# Tuning a minibinder for a winged helix-turn-helix regulator

The starting design is a 65-residue minibinder with four strands and a helix, modelled against a winged helix-turn-helix transcriptional regulator from Actinomycetota. All structures and outcomes here are computed predictions, and none has been checked by experiment.

Target sequence: MDSFLNLPSPDYDADDILVVSDSEQLRALADDARRRIVAILRERAATTTELAEAVGLAKGTVAHHLKVLEGAGLVKVVRTRRVRALTESFYGRVARLFVIKSTDDYSNMRIRLSPADAAAFQRRLDRLARDVQAAAVLKGEEYEFMATLYPTGDFT

Starting binder: MKELEVFVKDEDGKLLGIADFIVNDKNKVIYSKAKIKKKYKDIIKNSEDLYKLADFFYPKREIER

Predicted starting complex, target first:
């Protein structure tokens, strides 16, 4: 039983959780390089140079990615260091954990249907659910099956 | 105050576990509990290891209080 756990603790302050649902934030995280950058920042603050080296990209490319992430409110400058006449920025994540609340998942889509099409799809879902139930066994790996189609106006 | 249940997946989308969080109004986690998928029990010893291996978390259930 875990009653209170230490979340990942990088060498900078951040919120514990950010639920990411804004389209700008989701687009910012849809890029492989930006995902790798935020994964590195989960563990430590890093400069543009350090991130470029870690992900194997040019510094200018990483600087662009950082601007996109910062503009979406996903990363921030967490500290600075003076190196001769220049100021070097260390980036970090705004939150220790990102919870991705995407509406692009087929199980969470929001669409408009004619009543006839909605009824037809509901019947297909009912058949699928019955087929899944009929395949149930007494011993085996447990699965959670969740599928539903409903008018959004039926709930308040 | 919010209860949040999430799927914890690795970079490839493989389900590693399920975590429950209680989050206060300042977005701080005040309670966490995780169930680790059995096939990873020798690699992921605790919830901290689980969170370190996952890049992102995906909502399963959310309850506002």

The binder's fourth strand pairs with a target strand, through backbone hydrogen bonds from binder F57 to target F98 and I100. Next door, binder F56 nestles among target L29, R35, V38, F98 and I100. Binder L4, V6 and F21 cover a hydrophobic patch made of target I17, L97 and V99, while binder Y51 rests against target L7 and P8. Salt bridges link binder K28, D55, K60 and E62 to target D16, R42, E144 and K101, respectively.

Each trial modifies the parent sequence, meaning the top-scoring design at that point, and is compared with it.

## Trial 1: A34P

A34P scores far below the parent sequence. Binder A34, in the third strand, has no consistent contact with the target, yet the variant cannot be placed reliably. Proline lacks a backbone NH and restricts backbone angles, so it probably disrupts the binder's own sheet.

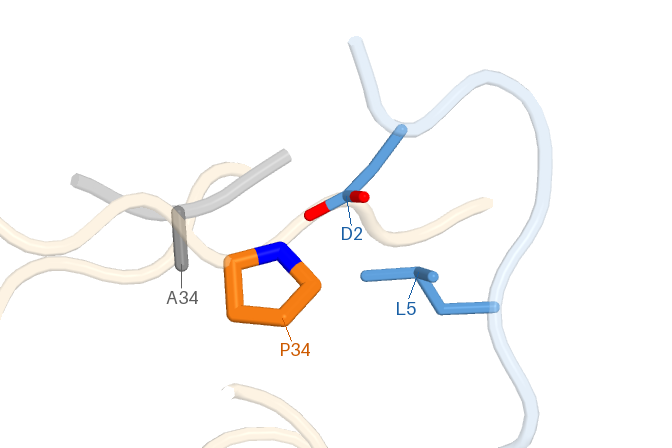
A34P is overlaid near target D2 and L5, with the old side chain in gray, the new one in orange and target residues in blue. Here and below, any dashes link polar atoms that lie close in one sampled model; the discussion ignores those that don't recur across predictions.

## Trial 2: K37H

K37H is disfavored by the calculation. The binder's loop lysine has no lasting target partner, but with histidine the binding arrangement becomes uncertain. The contacts do not explain why.

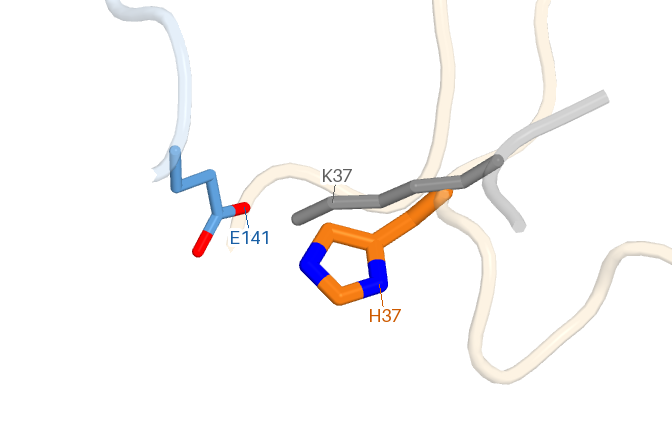
An overlay shows K37H beside target E141.

## Trial 3: I30F

I30F is predicted to bind much more weakly. Binder I30, in the third strand, does not steadily engage the target, and phenylalanine leaves the complex poorly defined. A bulky ring may not fit where the strand-friendly isoleucine sits.

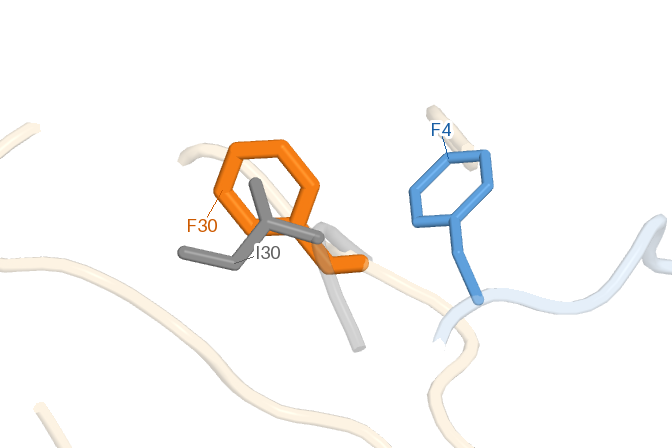
I30F appears in an overlay with target F4.

## Trial 4: F56A

With F56A, the design falls far below the parent sequence. The fourth-strand ring that touches target L29, R35, V38, F98 and I100 shrinks to a methyl group, and no dependable binding mode emerges. Alanine likely leaves this mostly hydrophobic pocket unfilled. The starting design remains the parent.

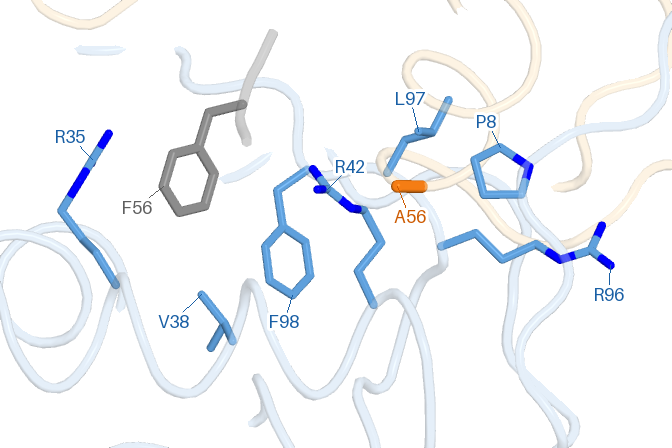
F56A is overlaid among target residues including R35, V38, R42 and F98.

## Trial 5: F7Y+E11F+P59L

F7Y+E11F+P59L is strongly favored by the calculation and becomes the parent sequence. Neither binder F7, in the first strand, nor E11, in the following loop, has a steady target contact beforehand. Now Y7 lies against target M146, T148 and Y150, and F11 reaches target A39.

In the fourth strand, binder L59 keeps proline's contacts with target V99 and K101 and adds a backbone hydrogen bond to target I100. Leucine has the NH that proline lacks, which plausibly extends the strand pairing.

Elsewhere, binder K35, I36 and K38 engage target T156, while binder V29 leaves target L7 and binder D55 loses its salt bridge to target R42. Because the changes arrive together, none can take the credit alone.

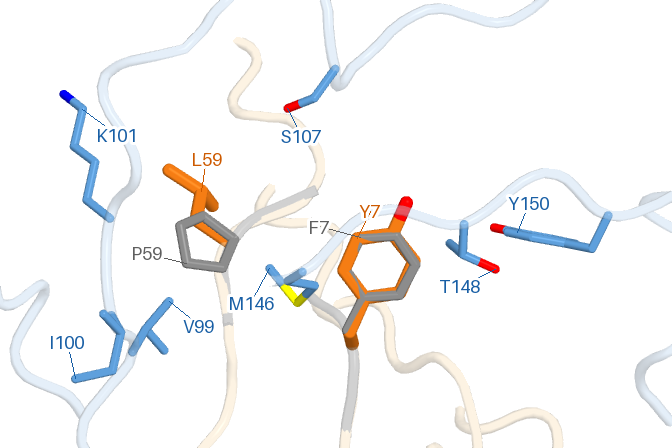
P59L and F7Y are shown on superimposed binders, with target residues including V99, I100, K101, M146 and Y150.

## Trial 6: Y51E

Y51E scores below the parent sequence. This helix position keeps its backbone hydrogen bond to target R42 but loses contact with target L7, probably because a carboxylate is a poor partner for leucine. The binder also shifts, pulling its Y7 away from target T148 and Y150.

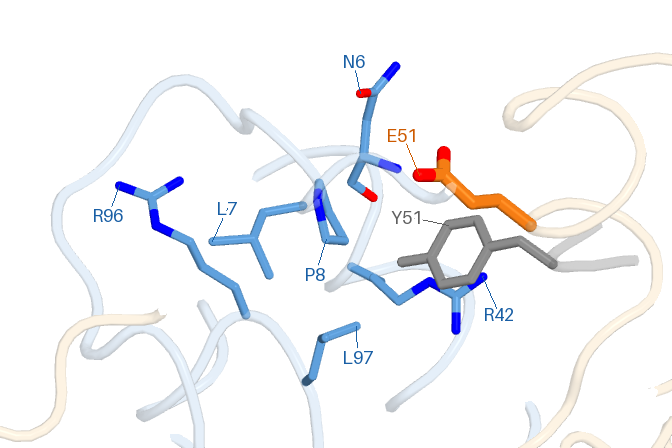
Y51E is shown with target N6, L7, P8 and R42.

## Trial 7: L59N

For L59N, the prediction is weaker binding. Asparagine still touches target V99 and K101 and keeps the backbone bond to target I100, but nearby binder F57 loses its backbone bond to target F98. A polar side chain with a low preference for strands may loosen the pairing.

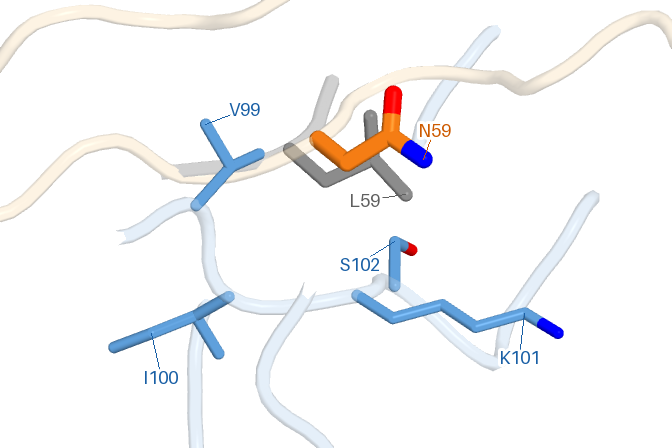
L59N lies alongside target V99, I100, K101 and S102.

## Trial 8: Y58R

Y58R scores about level with the parent sequence and is not kept. Like tyrosine, arginine at this fourth-strand position contacts target I100 and M146, and it turns a contact with target E144 into a salt bridge. Binder D55 meanwhile loses a salt bridge to target R35, so gains and losses may cancel.

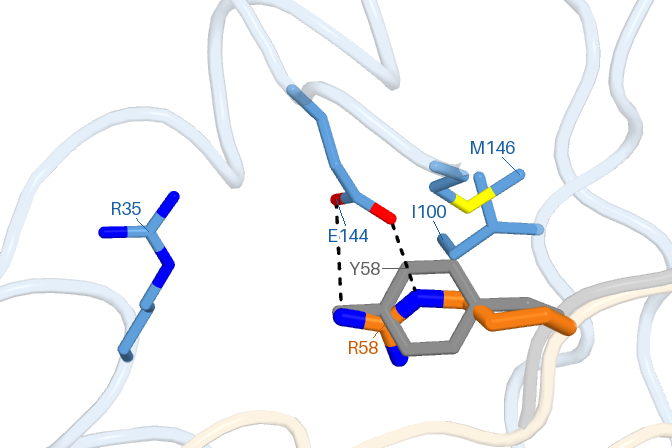
Y58R is drawn with target R35, I100, E144 and M146.

## Trial 9: F21K

F21K is heavily disfavored. From the second strand, binder F21 covers target I17 and L97, whereas the lysine variant finds no convincing position on the target. Burying a charge against these hydrophobic side chains is likely costly.

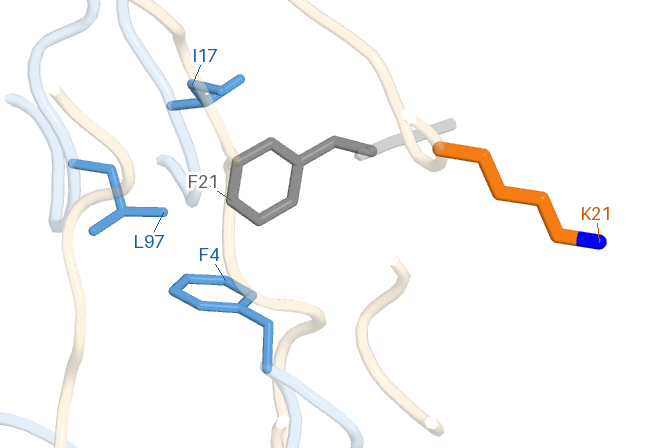
An overlay places F21K near target F4, I17 and L97.

## Trial 10: L59V

L59V leaves predicted binding essentially unchanged, so leucine stays. Valine gives up the contact with target V99 but retains target K101 and the backbone bond to target I100. Together with the asparagine result, this suggests that a hydrophobic, strand-compatible residue matters more here than its exact shape.

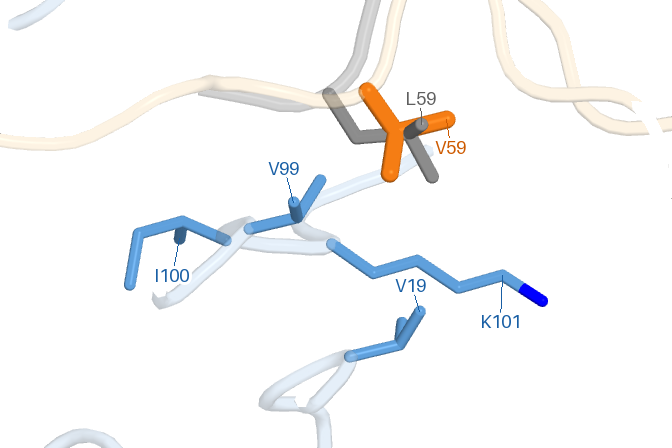
L59V appears with target V19, V99, I100 and K101.

## Trial 11: E5D

E5D is neither favored nor disfavored, and the parent sequence stands. Shortening this first-strand side chain removes its salt bridge to target R110. That pair seems to contribute little, as is common when water competes for charged groups.

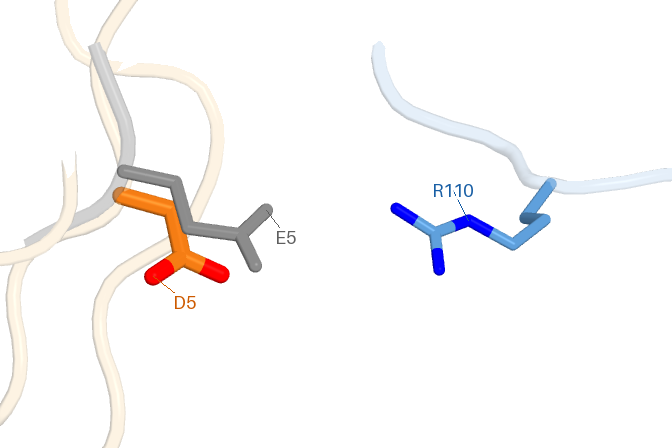
E5D is shown beside target R110.

## Trial 12: K9F

K9F scores much the same as the parent sequence and is set aside. The new first-strand ring preserves lysine's contact with target M146 but cannot form its salt bridge to target E144. Binder F56 and F57 also lose some contacts, while binder L15 gains target Y150. The contacts alone do not explain the even result.

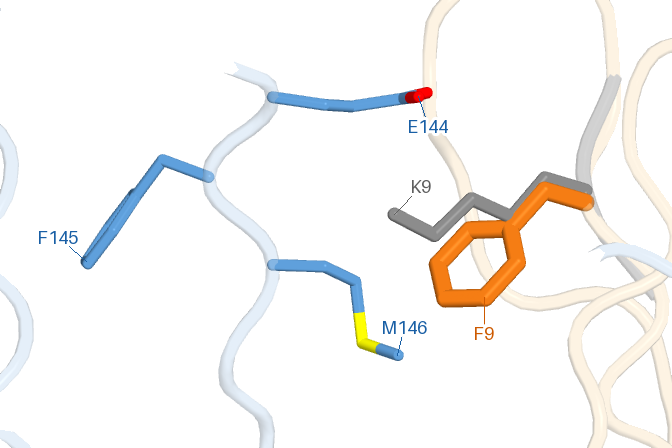
K9F sits near target E144, F145 and M146.

## Trial 13: G17N

G17N is predicted to bind far more weakly. Binder G17, in the second strand, only grazes target F155, and asparagine makes no stable contact. The binder moves, with its Y7 leaving target T148 and Y150 and its K9 leaving target M146. Glycine may provide clearance or backbone freedom that a side chain takes away.

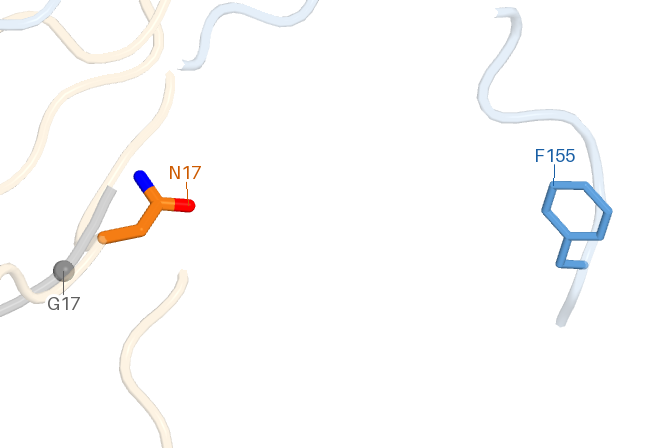
G17N is drawn with target F155.

## Trial 14: S32E

S32E scores above the parent sequence and is carried forward. In the third strand, serine's hydrogen bond to the backbone of target F4 gives way to glancing contacts with target F4, L5 and N6. Elsewhere, binder L15 meets target Y150 and binder N27 hydrogen-bonds to target D15. Those additions also accompany the neutral Y58R change, so the source of the gain is unclear.

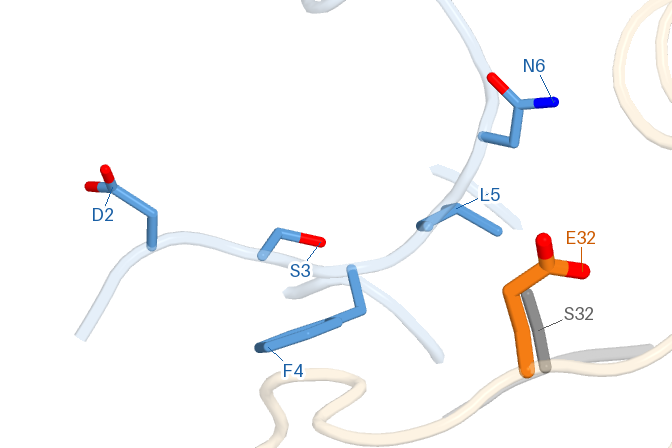
S32E appears beside the target segment from D2 to N6.

## Trial 15: D42K

D42K makes no appreciable difference to the calculation and is not adopted. Neither side chain at this binder loop position holds a target contact, which probably explains why reversing the charge is tolerated.

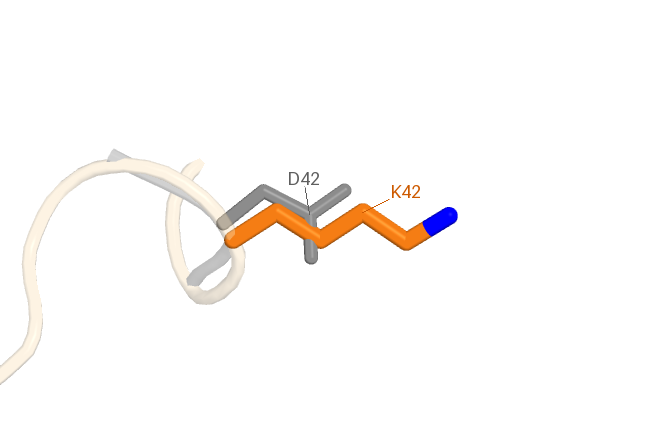
D42K is shown with no target residue near enough to draw.

## Trial 16: A54E

A54E is disfavored relative to the parent sequence. This loop residue, just before the fourth strand, keeps its backbone hydrogen bond to target R42, but glutamate forms no salt bridge with that arginine. Binder N27, V29 and E48 lose interactions with target D15, F4 and P8, respectively. The larger, charged side chain may indirectly disturb the fit to the target's N-terminal region.

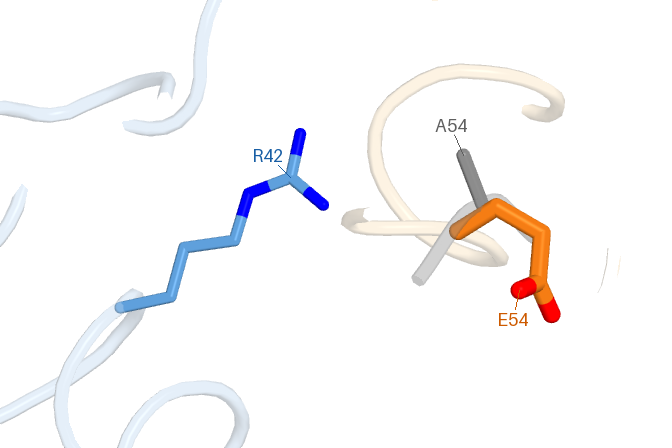
A54E is pictured next to target R42.

## Trial 17: G17K

G17K lands far below the parent sequence. Where glycine brushes target F155, lysine leaves the binder's placement unresolved. Two quite different replacements now fare badly here, supporting the idea that this position needs glycine's small size or flexibility.

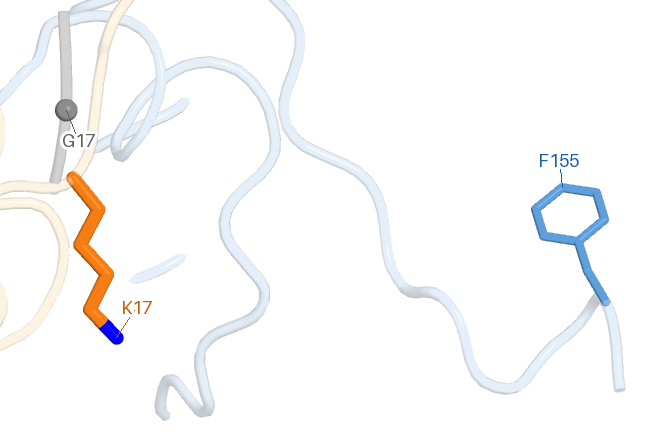
An overlay shows G17K near target F155.

## Trial 18: F56L

F56L is predicted to bind more tightly and is kept. Leucine retains target R35 and I100 while giving up target L29, V38 and F98. Binder F11 now reaches target R35, and binder Y51 gains contact with target L7. Given the poor showing of alanine in the starting design, the site seems to need hydrophobic bulk, with leucine perhaps letting its surroundings settle better than a rigid ring does.

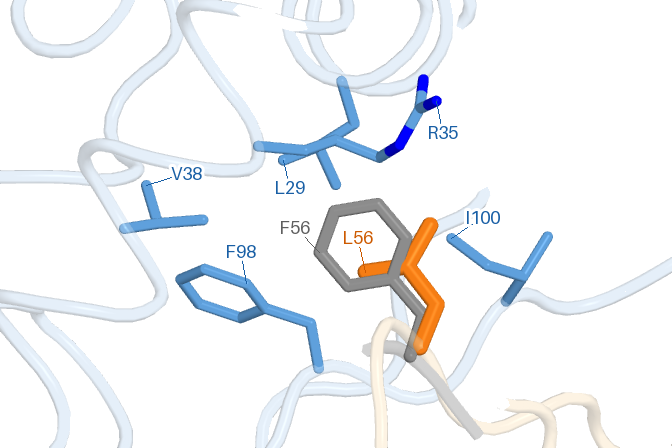
F56L is shown among target L29, R35, V38, F98 and I100.

## The resulting design

The best design overall carries F7Y+E11F+S32E+F56L+P59L. It scores far above the start, and its interface is predicted with confidence.

Final binder: MKELEVYVKDFDGKLLGIADFIVNDKNKVIYEKAKIKKKYKDIIKNSEDLYKLADLFYLKREIER

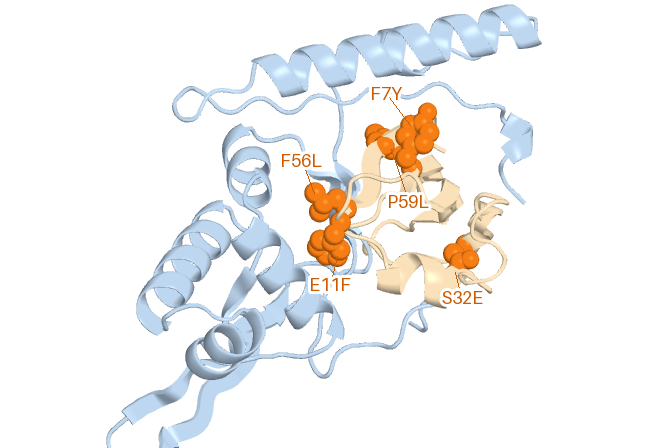
The whole final complex has the target in pale blue and the binder in pale orange, with side chains that differ from the start as orange spheres.

## What this target wants from a binder

The predictions favor a binder strand that pairs with target F98 and I100 through the backbones of binder positions 57 and 59. Leucine or valine suits position 59, while asparagine is disfavored. Position 56 calls for a substantial hydrophobic side chain, with leucine preferred to phenylalanine despite its narrower set of contacts.

Around that strand, the calculation favors nonpolar cover: binder F21 over target I17 and L97, and binder Y51 against target L7. The final model also holds both ends of the target, with binder V29 bonded to the backbone of target F4, and binder I36 and K38 to those of target T156 and D154. Binder Y7 and F11 are supported only as a group with L59, and E32 is favored without a clear structural reason.

The changes to avoid are a charge like those tried at binder positions 21, 51 and 54, alanine at 56, proline at 34, phenylalanine at 30, histidine at 37, and replacing G17. Making or breaking salt bridges at binder positions 5, 9 and 58 has little net effect on predicted binding, which appears to depend more on backbone pairing and well-fitted hydrophobic side chains.